# Minibinder substitutions against Arabidopsis At3g56030

The target was At3g56030, a mitochondrial pentatricopeptide repeat-containing protein from Arabidopsis thaliana. Its site was a mostly helical surface, with a hydrophobic center bordered by charged side chains.

Target sequence: STVNPNPTASPGRRTCVEFDNLIFKAGSSGDFEAVRRLLNSRVVNACFNTTATFKFLTNTDSYSSSLEDLRRILPQTDAGYTRKHSYETLIARLCKLGRIDDALVLINDMAIGEFGLSTCVFHPILNTLTKKNRIEEAWRVVELMRSHAIPVDVTSYNYFLTSHCYDGDVAEASRVLRKMEEEEEGVMSPDTRTYDALVLGACKSGRVEAAMAILRRMEEEGLSVLYATHAHVIGEMVESGYYALSVEFVMAYAGKDKRLDEENLGSLASKLIKRKRFKEAKMVLKEMSVRGLRMGDALREFHEKNVLQS

Starting binder: SPEEVEHLLKQALRRIEKLMEELEQLSKNLGDENLQEAAEDLYLALWFIYFALLRVRKGDTEKALELIDLAMKILEEAAKELQEAQDKTGNEDLSQAADRLKQAAQELRKAISQLREQLS

Predicted starting complex, target first:
């Protein structure tokens, strides 16, 4: 054989990378009987679905024919959980390609077949639609979930909240929160992503004080504060001209995580320099030096010329 | 009781939601900047009432009080903005909106009172 064997594999046994490559080659050439056989045999070698499994499916071929062939062979591959996971993996691939209608066809296949539907199969569909600002379609998917008695979870609502708050639409974000409250009885609990979205929304609406109050609540609840959450607040403070407050904010939260401190203070200093707010930038850089925080080359040069020499 | 506080907070949420709908319509009809600011404040007050409701359900009375107090302060700002719009326009629908805001604030004050009794 001229095949390049995996050096860690036993003689005569395929590796998971080899299966992925064979599946890609077979699918790309339209040999779906070979795809079916490879999917069935990979499980014997403890090789399961990955993001690479259906990567041969693209937007540059006769993909409607390829999808129909996949729909024909999937019921003949694997069994139980593994087969269900193949449908879920394919749905996620279709969403990545922007093929939402095709993903919904697979949802219907799962609904009328031997599998139950679960909330997680809808997550990539909702994520894609909300990121593309197709909010009305995303709500129709939620209604589809309800028609199948599939619970709408906090992750599902977070996709809507993030989209609305990114646009600064606190009215629509509030309507989503009301829907989440209606899902009560201790089942629906906001998580870190929920609070991150609301901090962003408050910032986008110019309500910095509310954003800080939400952030403080995240910390008091012991929630892990996302790196992005601090960036939202810092960015909005500088954008809105609250330069002194931005310095106060980063100083108030410094001291818990050295890497986060380096990002927050460094980013703020850079933004202040760009806005020609040199007094405030010097304060931040001085504090970075006192705390032993690393600076990038540009910030170090500015610090040496303007803080250390004075 | 915890059930009574939860009921009061849910009533406040419903009143604020209805008030937001009224203010959105009045803002379109009147074009008043104070009405827009009041509506935005009401949305934020709603967020903190919701957070307070979650703390009440977990039995965290002290944090619930902090969140309700913040919501009250936001409602007071909204009330000032409504009063300014009413003084400027003389619109009777704004008087009704102010009354609904007062009702929501009263429910929050009752919730505060009951939560403080639980701490004592």
């Amino acid at each position: 054989s001229t095949v390049n064997p995996n050096p860690t594999a036993s003689p005569g046994r395929r590796t998971c990378v080899e299966f992925d490559n064979l599946i890609f080659k077979a699918g790309s050439s339209g040999d779906f009987e070979a795809v079916r056989r490879l999917l069935n045999s990979r499980v014997v070698n403890a090789c399961f679905n990955t993001t690479a499994t259906f990567k041969f499916l693209t937007n540059t071929d006769s993909y409607s024919s390829s999808l129909e062939d996949l729909r024909r062979i999937l019921p003949q591959t694997d069994a139980g959980y593994t087969r269900k996971h193949s449908y879920e993996t394919l749905i996620a691939r279709l969403c990545k390609l922007g093929r939402i209608d095709d993903a919904l066809v697979l949802i219907n296949d799962m609904a009328i077949g031997e599998f139950g539907l679960s909330t997680c199969v809808f997550h990539p569909i909702l994520n894609t639609l909300t990121k593309k600002n197709r909010i009305e379609e995303a709500w129709r998917v939620v209604e589809l979930m309800r028609s199948h008695a599939i619970p709408v979870d906090v992750t599902s609502y977070n996709y809507f909240l993030t989209s609305h708050c990114y646009d600064g639409d606190v009215a629509e974000a509030s309507r989503v929160l009301r829907k989440m409250e209606e899902e009560e009885e201790g089942v629906m609990s906001p998580d870190t992503r929920t609070y991150d979205a609301l901090v962003l929304g408050a910032c986008k609406s110019g309500r910095v004080e509310a954003a800080m109050a939400i952030l403080r609540r995240m910390e008091e609840e012991g929630l892990s504060v996302l790196y992005a959450t601090h960036a939202h607040v810092i960015g909005e403070m500088v954008e809105s001209g609250y330069y002194a407050l931005s310095v106060e904010f980063v100083m108030a939260y410094a001291g818990k995580d050295k890497r986060l401190d380096e990002e927050n203070l460094g980013s703020l200093a850079s933004k202040l320099i760009k806005r020609k707010r040199f007094k405030e930038a010097k304060m931040v850089l001085k504090e970075m030096s006192v705390r032993g925080l690393r600076m990038g080359d540009a910030l170090r040069e500015f610090h040496e010329k303007n803080v250390l020499q004075s | 009781s915890p059930e009574e506080v939860e009921h009061l907070l849910k009533q406040a949420l419903r009143r604020i939601e209805k008030l937001m709908e009224e203010l959105e319509q009045l803002s379109k009809n009147l074009g008043d900047e104070n009405l827009q600011e009041a509506a935005e404040d009401l949305y934020l007050a709603l967020w903190f009432i919701y957070f307070a409701l979650l703390r009440v359900r977990k039995g965290d009375t002290e944090k619930a009080l902090e969140l309700i107090d913040l919501a009250m302060k936001i409602l007071e700002e909204a009330a000032k903005e409504l009063q300014e719009a009413q003084d400027k326009t003389g619109n009777e629908d704004l008087s009704q909106a102010a009354d609904r805001l007062k009702q929501a604030a009263q429910e929050l004050r009752k919730a505060i009172s009951q939560l403080r009794e639980q701490l004592s």

Every structure and binding effect described here was computed, and none was measured. Residue numbers up to 120 refer to the binder, and higher ones to the target.

In the starting model, binder helix 2 laid Y43, W47, F48, Y50 and F51 across a patch that included target V170, L177, L198 and I214. Around it, binder acids paired with R175, R178 and R207, and binder bases with E181, E220 and E221. Each mutant was built on, and compared with, the best design so far, called the template.

## Mutant 1: E37→D + W47→M + R57→H

Binder W47 lay against target V170, L177, L198 and I214 and hydrogen-bonded to S174, while E37 and R57 formed salt bridges with R207 and E181, respectively. When modeled, the three substitutions appeared to impair binding severely, and they were dropped.

The mutant could not be placed reliably on the target. Losing the broad, hydrogen-bonding indole was a plausible cause, although the other substitutions may have contributed.

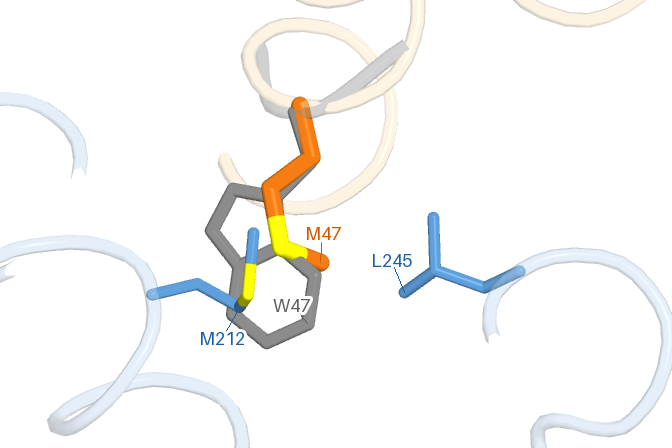
W47→M near target M212 and L245, with the earlier binder overlaid on the new pose, the old side chain gray, the new one orange and target residues blue. These views use one predicted model apiece and draw its polar contacts as dashes; only those that persist from model to model count as bonds in the text.

## Mutant 2: Y50→R + R57→N

Binder Y50 rested on target L177, E181 and P190, and R57 paired with E181. Relative to the template, the substitutions greatly weakened the predicted association and were not kept.

Again no dependable binding mode emerged. A charge beside nonpolar L177, the loss of R57's salt bridge, or both could have been responsible.

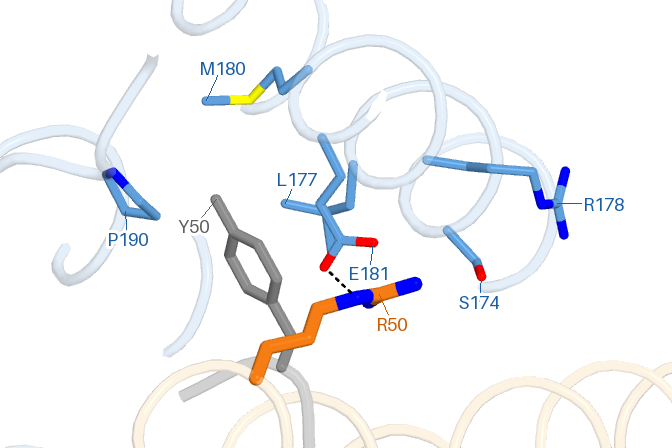
Y50→R with target L177, R178, E181 and P190.

## Mutant 3: L13→Y + M20→A + E81→K

On helix 1, L13 only grazed target R178 and E181. Neither M20, on the same helix, nor E81, on helix 3, made lasting contact. With these substitutions, the binder ended up binding far better in the prediction and became the template.

Y13 lay against R178 and hydrogen-bonded to the S174 backbone, while binder E21 gained a salt bridge with R175. A20 made no lasting contact, and K81 sat near the like-charged R207. Tyrosine therefore seemed the likeliest contributor, though it was never tested alone.

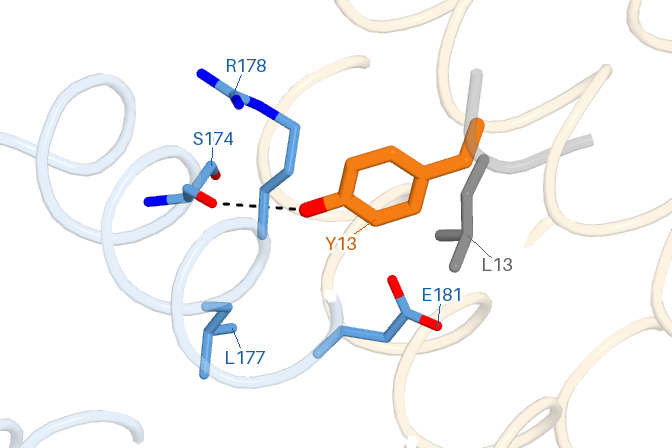
L13→Y with target S174, L177, R178 and E181.

## Mutant 4: Y50→N + F51→L

This change replaced Y50, which covered target L177, E181 and P190, and F51, which touched Y195, L198 and I214. The binder's computed hold was neither tighter nor looser, so the template stayed.

N50 hydrogen-bonded to the S174 backbone and met L177 and R178, while L51 contacted P190. These contacts may have compensated for the missing rings.

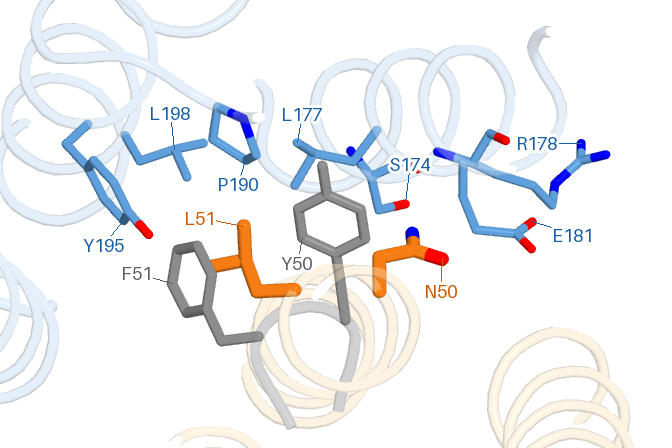
Y50→N + F51→L with target S174, L177, P190, Y195 and L198.

## Mutant 5: Y13→L + L46→F

Binder Y13 engaged target S174 and R178, whereas L46, on helix 2, just brushed S174. The model suggested that this mutant might well bind slightly more avidly, and it became the template.

L13 made no persistent contact, but F46 settled against both S174 and R178. An aromatic ring could apparently cover this spot from either helix.

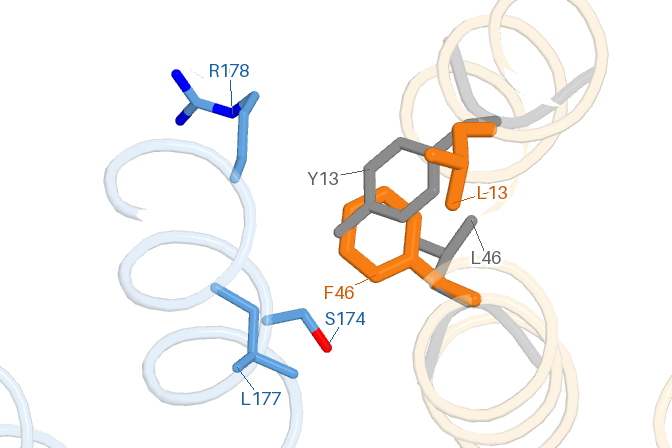
Y13→L + L46→F with target S174, L177 and R178.

## Mutant 6: L44→M + L53→K + I74→Y

On helix 2, L44 touched target R207 and L53 touched E181; I74, on helix 3, had no stable partner. After the substitutions, predicted affinity held, and the template was retained.

M44 additionally reached V170 and A210, and Y74 hydrogen-bonded to the A210 backbone. K53 formed a salt bridge with E181 as R57 lost its own, which suggested an exchange of partners with little net benefit.

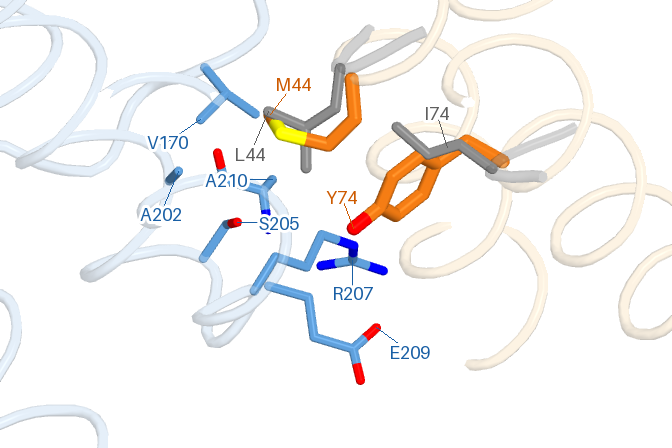
L44→M + I74→Y with target V170, R207 and A210.

## Mutant 7: E6→R + K10→R + F46→L

On helix 1, E6 sat near the like-charged target E185 and K10 skimmed E181, while F46 on helix 2 covered S174 and R178. As modeled, these substitutions appeared to leave binding unaffected and were not adopted.

R6 paired with E185 and R10 with E181, but L46 scarcely reached S174. Better charge pairing may have offset the lost aromatic packing.

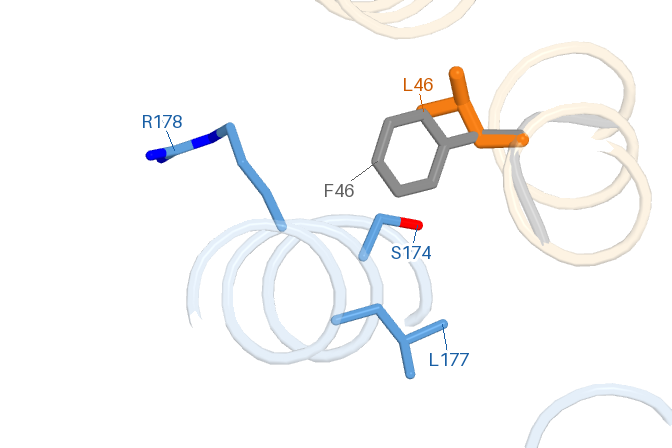
F46→L with target S174, L177 and R178.

## Mutant 8: I74→Y

Binder I74 had no sustained contact with the target. Relative to the template, tyrosine did not appreciably alter the predicted association and was set aside.

Y74 only grazed target E209 and A210, probably too lightly to matter. The backbone hydrogen bond seen alongside M44 was absent.

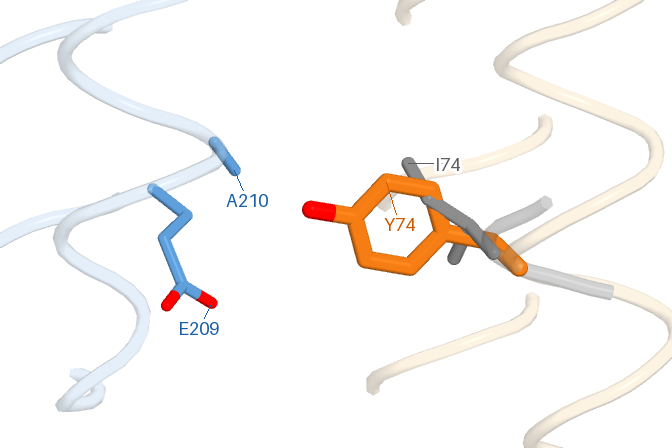
I74→Y with target E209 and A210.

## Mutant 9: L44→M + R55→M + I74→Y

Binder L44 leaned on target R207, R55 on helix 2 paired with E221, and I74 lacked a partner. In the calculation, this mutant ended up binding about as well as the template, which remained in place.

M44 spanned V170, A202, R207 and A210, and Y74 again bonded to the A210 backbone. M55 hardly met E221, so the lost salt bridge may have canceled a small packing gain.

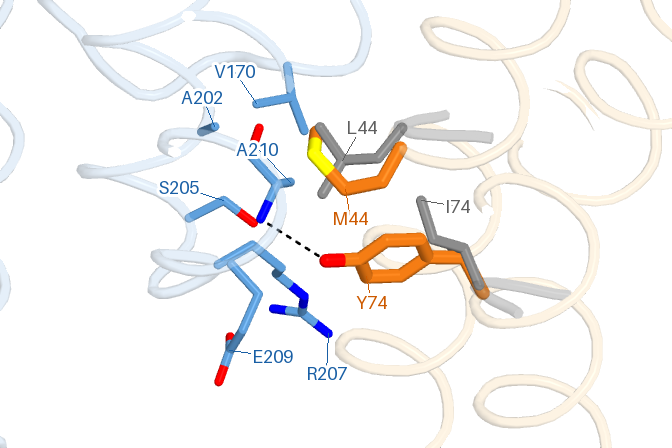
L44→M + I74→Y with target V170, A202, R207 and A210.

## Mutant 10: E37→R + Y50→V + R57→N

This change ran along helix 2, where E37 shared a backbone hydrogen bond with target R207, Y50 covered L177 and E181, and R57 paired with E181 and E185. The modeled hold was looser, and the mutant was discarded.

R37 kept the backbone bond, but binder E40 lost its salt bridge with R207. V50 merely brushed M188, and N57 had no lasting contact. Losses along the helix probably added up.

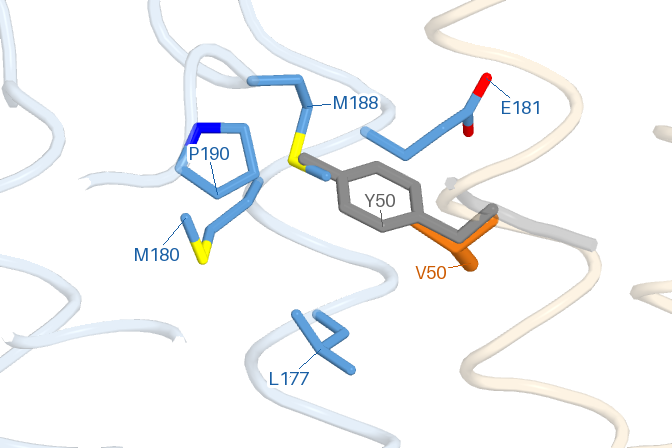
Y50→V with target L177, E181, M188 and P190.

## Mutant 11: L13→M + L44→M + I74→Y

Of these binder residues, only L44 consistently touched the target, at R207. The prediction was that the mutant might well bind slightly more avidly, and it became the template.

M44 contacted V170, A202, R207 and A210, Y74 bonded to the A210 backbone, and M13 found no regular partner. Salt bridges also appeared from binder K10 to E181 and from E37 to R207. M44 and Y74 may have helped when L53 and R55 were preserved, but their earlier neutral results left this uncertain.

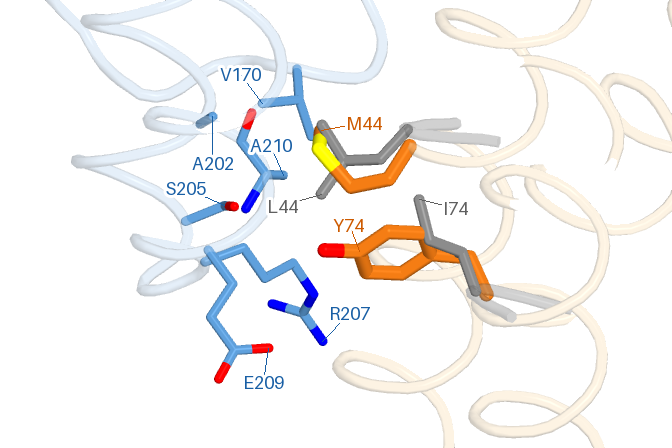
L44→M + I74→Y with target V170, A202, R207 and A210.

## Mutant 12: M13→L + L54→R

Binder M13 had no persistent contact, and L54, on helix 2, rested on the target's loop residue P190. Computed affinity held after both substitutions, and neither was carried forward.

L13 was similarly unengaged. R54 still touched P190 and added a salt bridge with E184 and a hydrogen bond to the M188 backbone, while K10 lost its pairing with E181. The new polar bonds may have done little more than replace bonds to water.

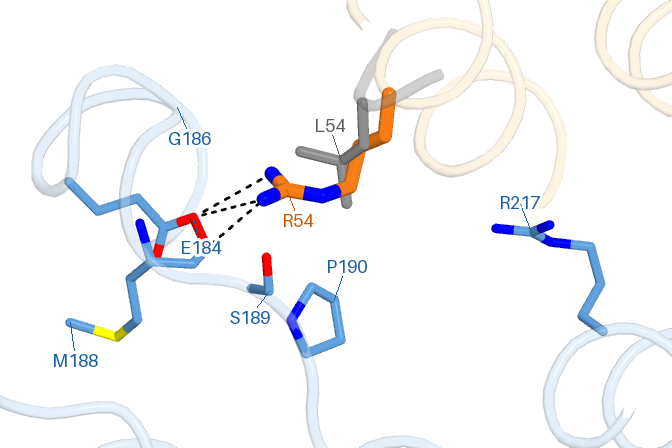
L54→R with target E184, M188 and P190.

## Mutant 13: L54→R + R55→L

Binder L54 touched target P190, while R55 paired with E221 but lay near the positive R217. The modeled substitutions appeared to leave binding essentially unchanged, and the template stood.

R54 hydrogen-bonded to S189 and the backbones of G186 and M188, and L55 lay against R217. Removing the charge at position 55 gave up both an attraction and a repulsion, which may have balanced out.

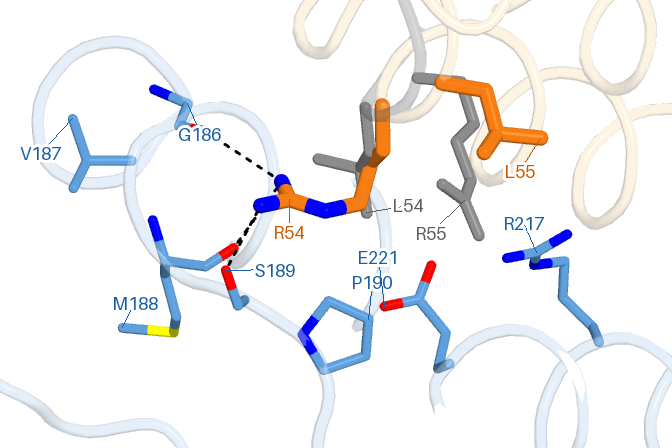
L54→R + R55→L with target G186, M188, S189, R217 and E221.

## Mutant 14: R15→M + L54→R + R55→M

R15, on helix 1, had no regular target contact; L54 met P190, and R55 lay near R217 and E221. Relative to the template, the substitutions did not noticeably alter the predicted association and were not kept.

M15 remained unengaged, M55 lay against R217, and R54 touched S189 and P190 while pairing with E221. The salt bridge had seemingly just passed to the neighboring position.

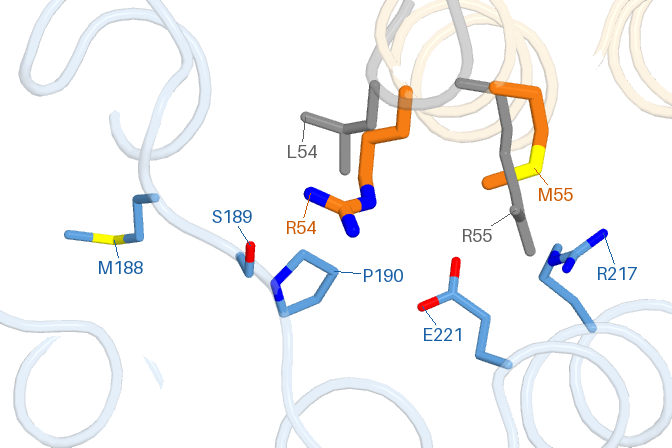
L54→R + R55→M with target S189, P190, R217 and E221.

## The final design

Mutant 11 was the best overall and was predicted to bind far better than the start, with a confidently modeled interface. It carried L13→M + M20→A + L44→M + L46→F + I74→Y + E81→K.

Final sequence: SPEEVEHLLKQAMRRIEKLAEELEQLSKNLGDENLQEAAEDLYMAFWFIYFALLRVRKGDTEKALELIDLAMKYLEEAAKKLQEAQDKTGNEDLSQAADRLKQAAQELRKAISQLREQLS

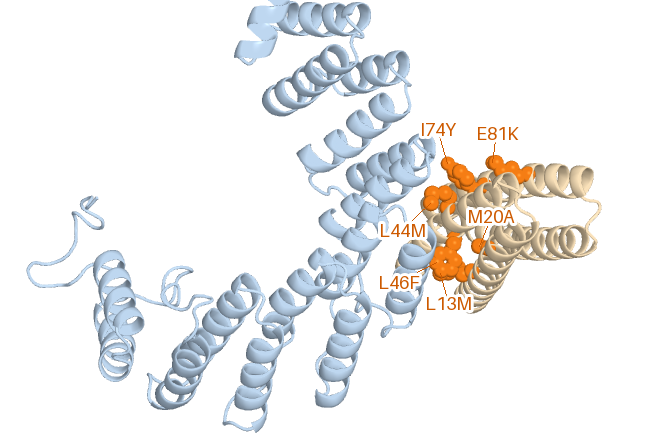
The final complex, with the target pale blue, the binder pale orange and side chains that differ from the start as orange spheres.

## What the predictions favored

The predictions favored a hydrophobic face on binder helix 2, with W47 over target V170, L177, L198 and I214, flanked by Y43, F48, Y50 and F51. They also favored an aromatic ring at S174 and R178, supplied from position 13 or 46. Flexible M44 with Y74 near A210 offered at most a small benefit, and positions 50 and 51 tolerated asparagine and leucine together.

At the rim, the preferred design kept acids at 37, 40 and 41 facing target R207, E17 facing R178, and R57 facing E181. Every mutant predicted to bind worse had replaced R57 along with W47 or Y50. Those combinations were the ones to avoid, although the individual effects were never separated. Extra polar contacts from position 54 to the target loop brought no predicted gain.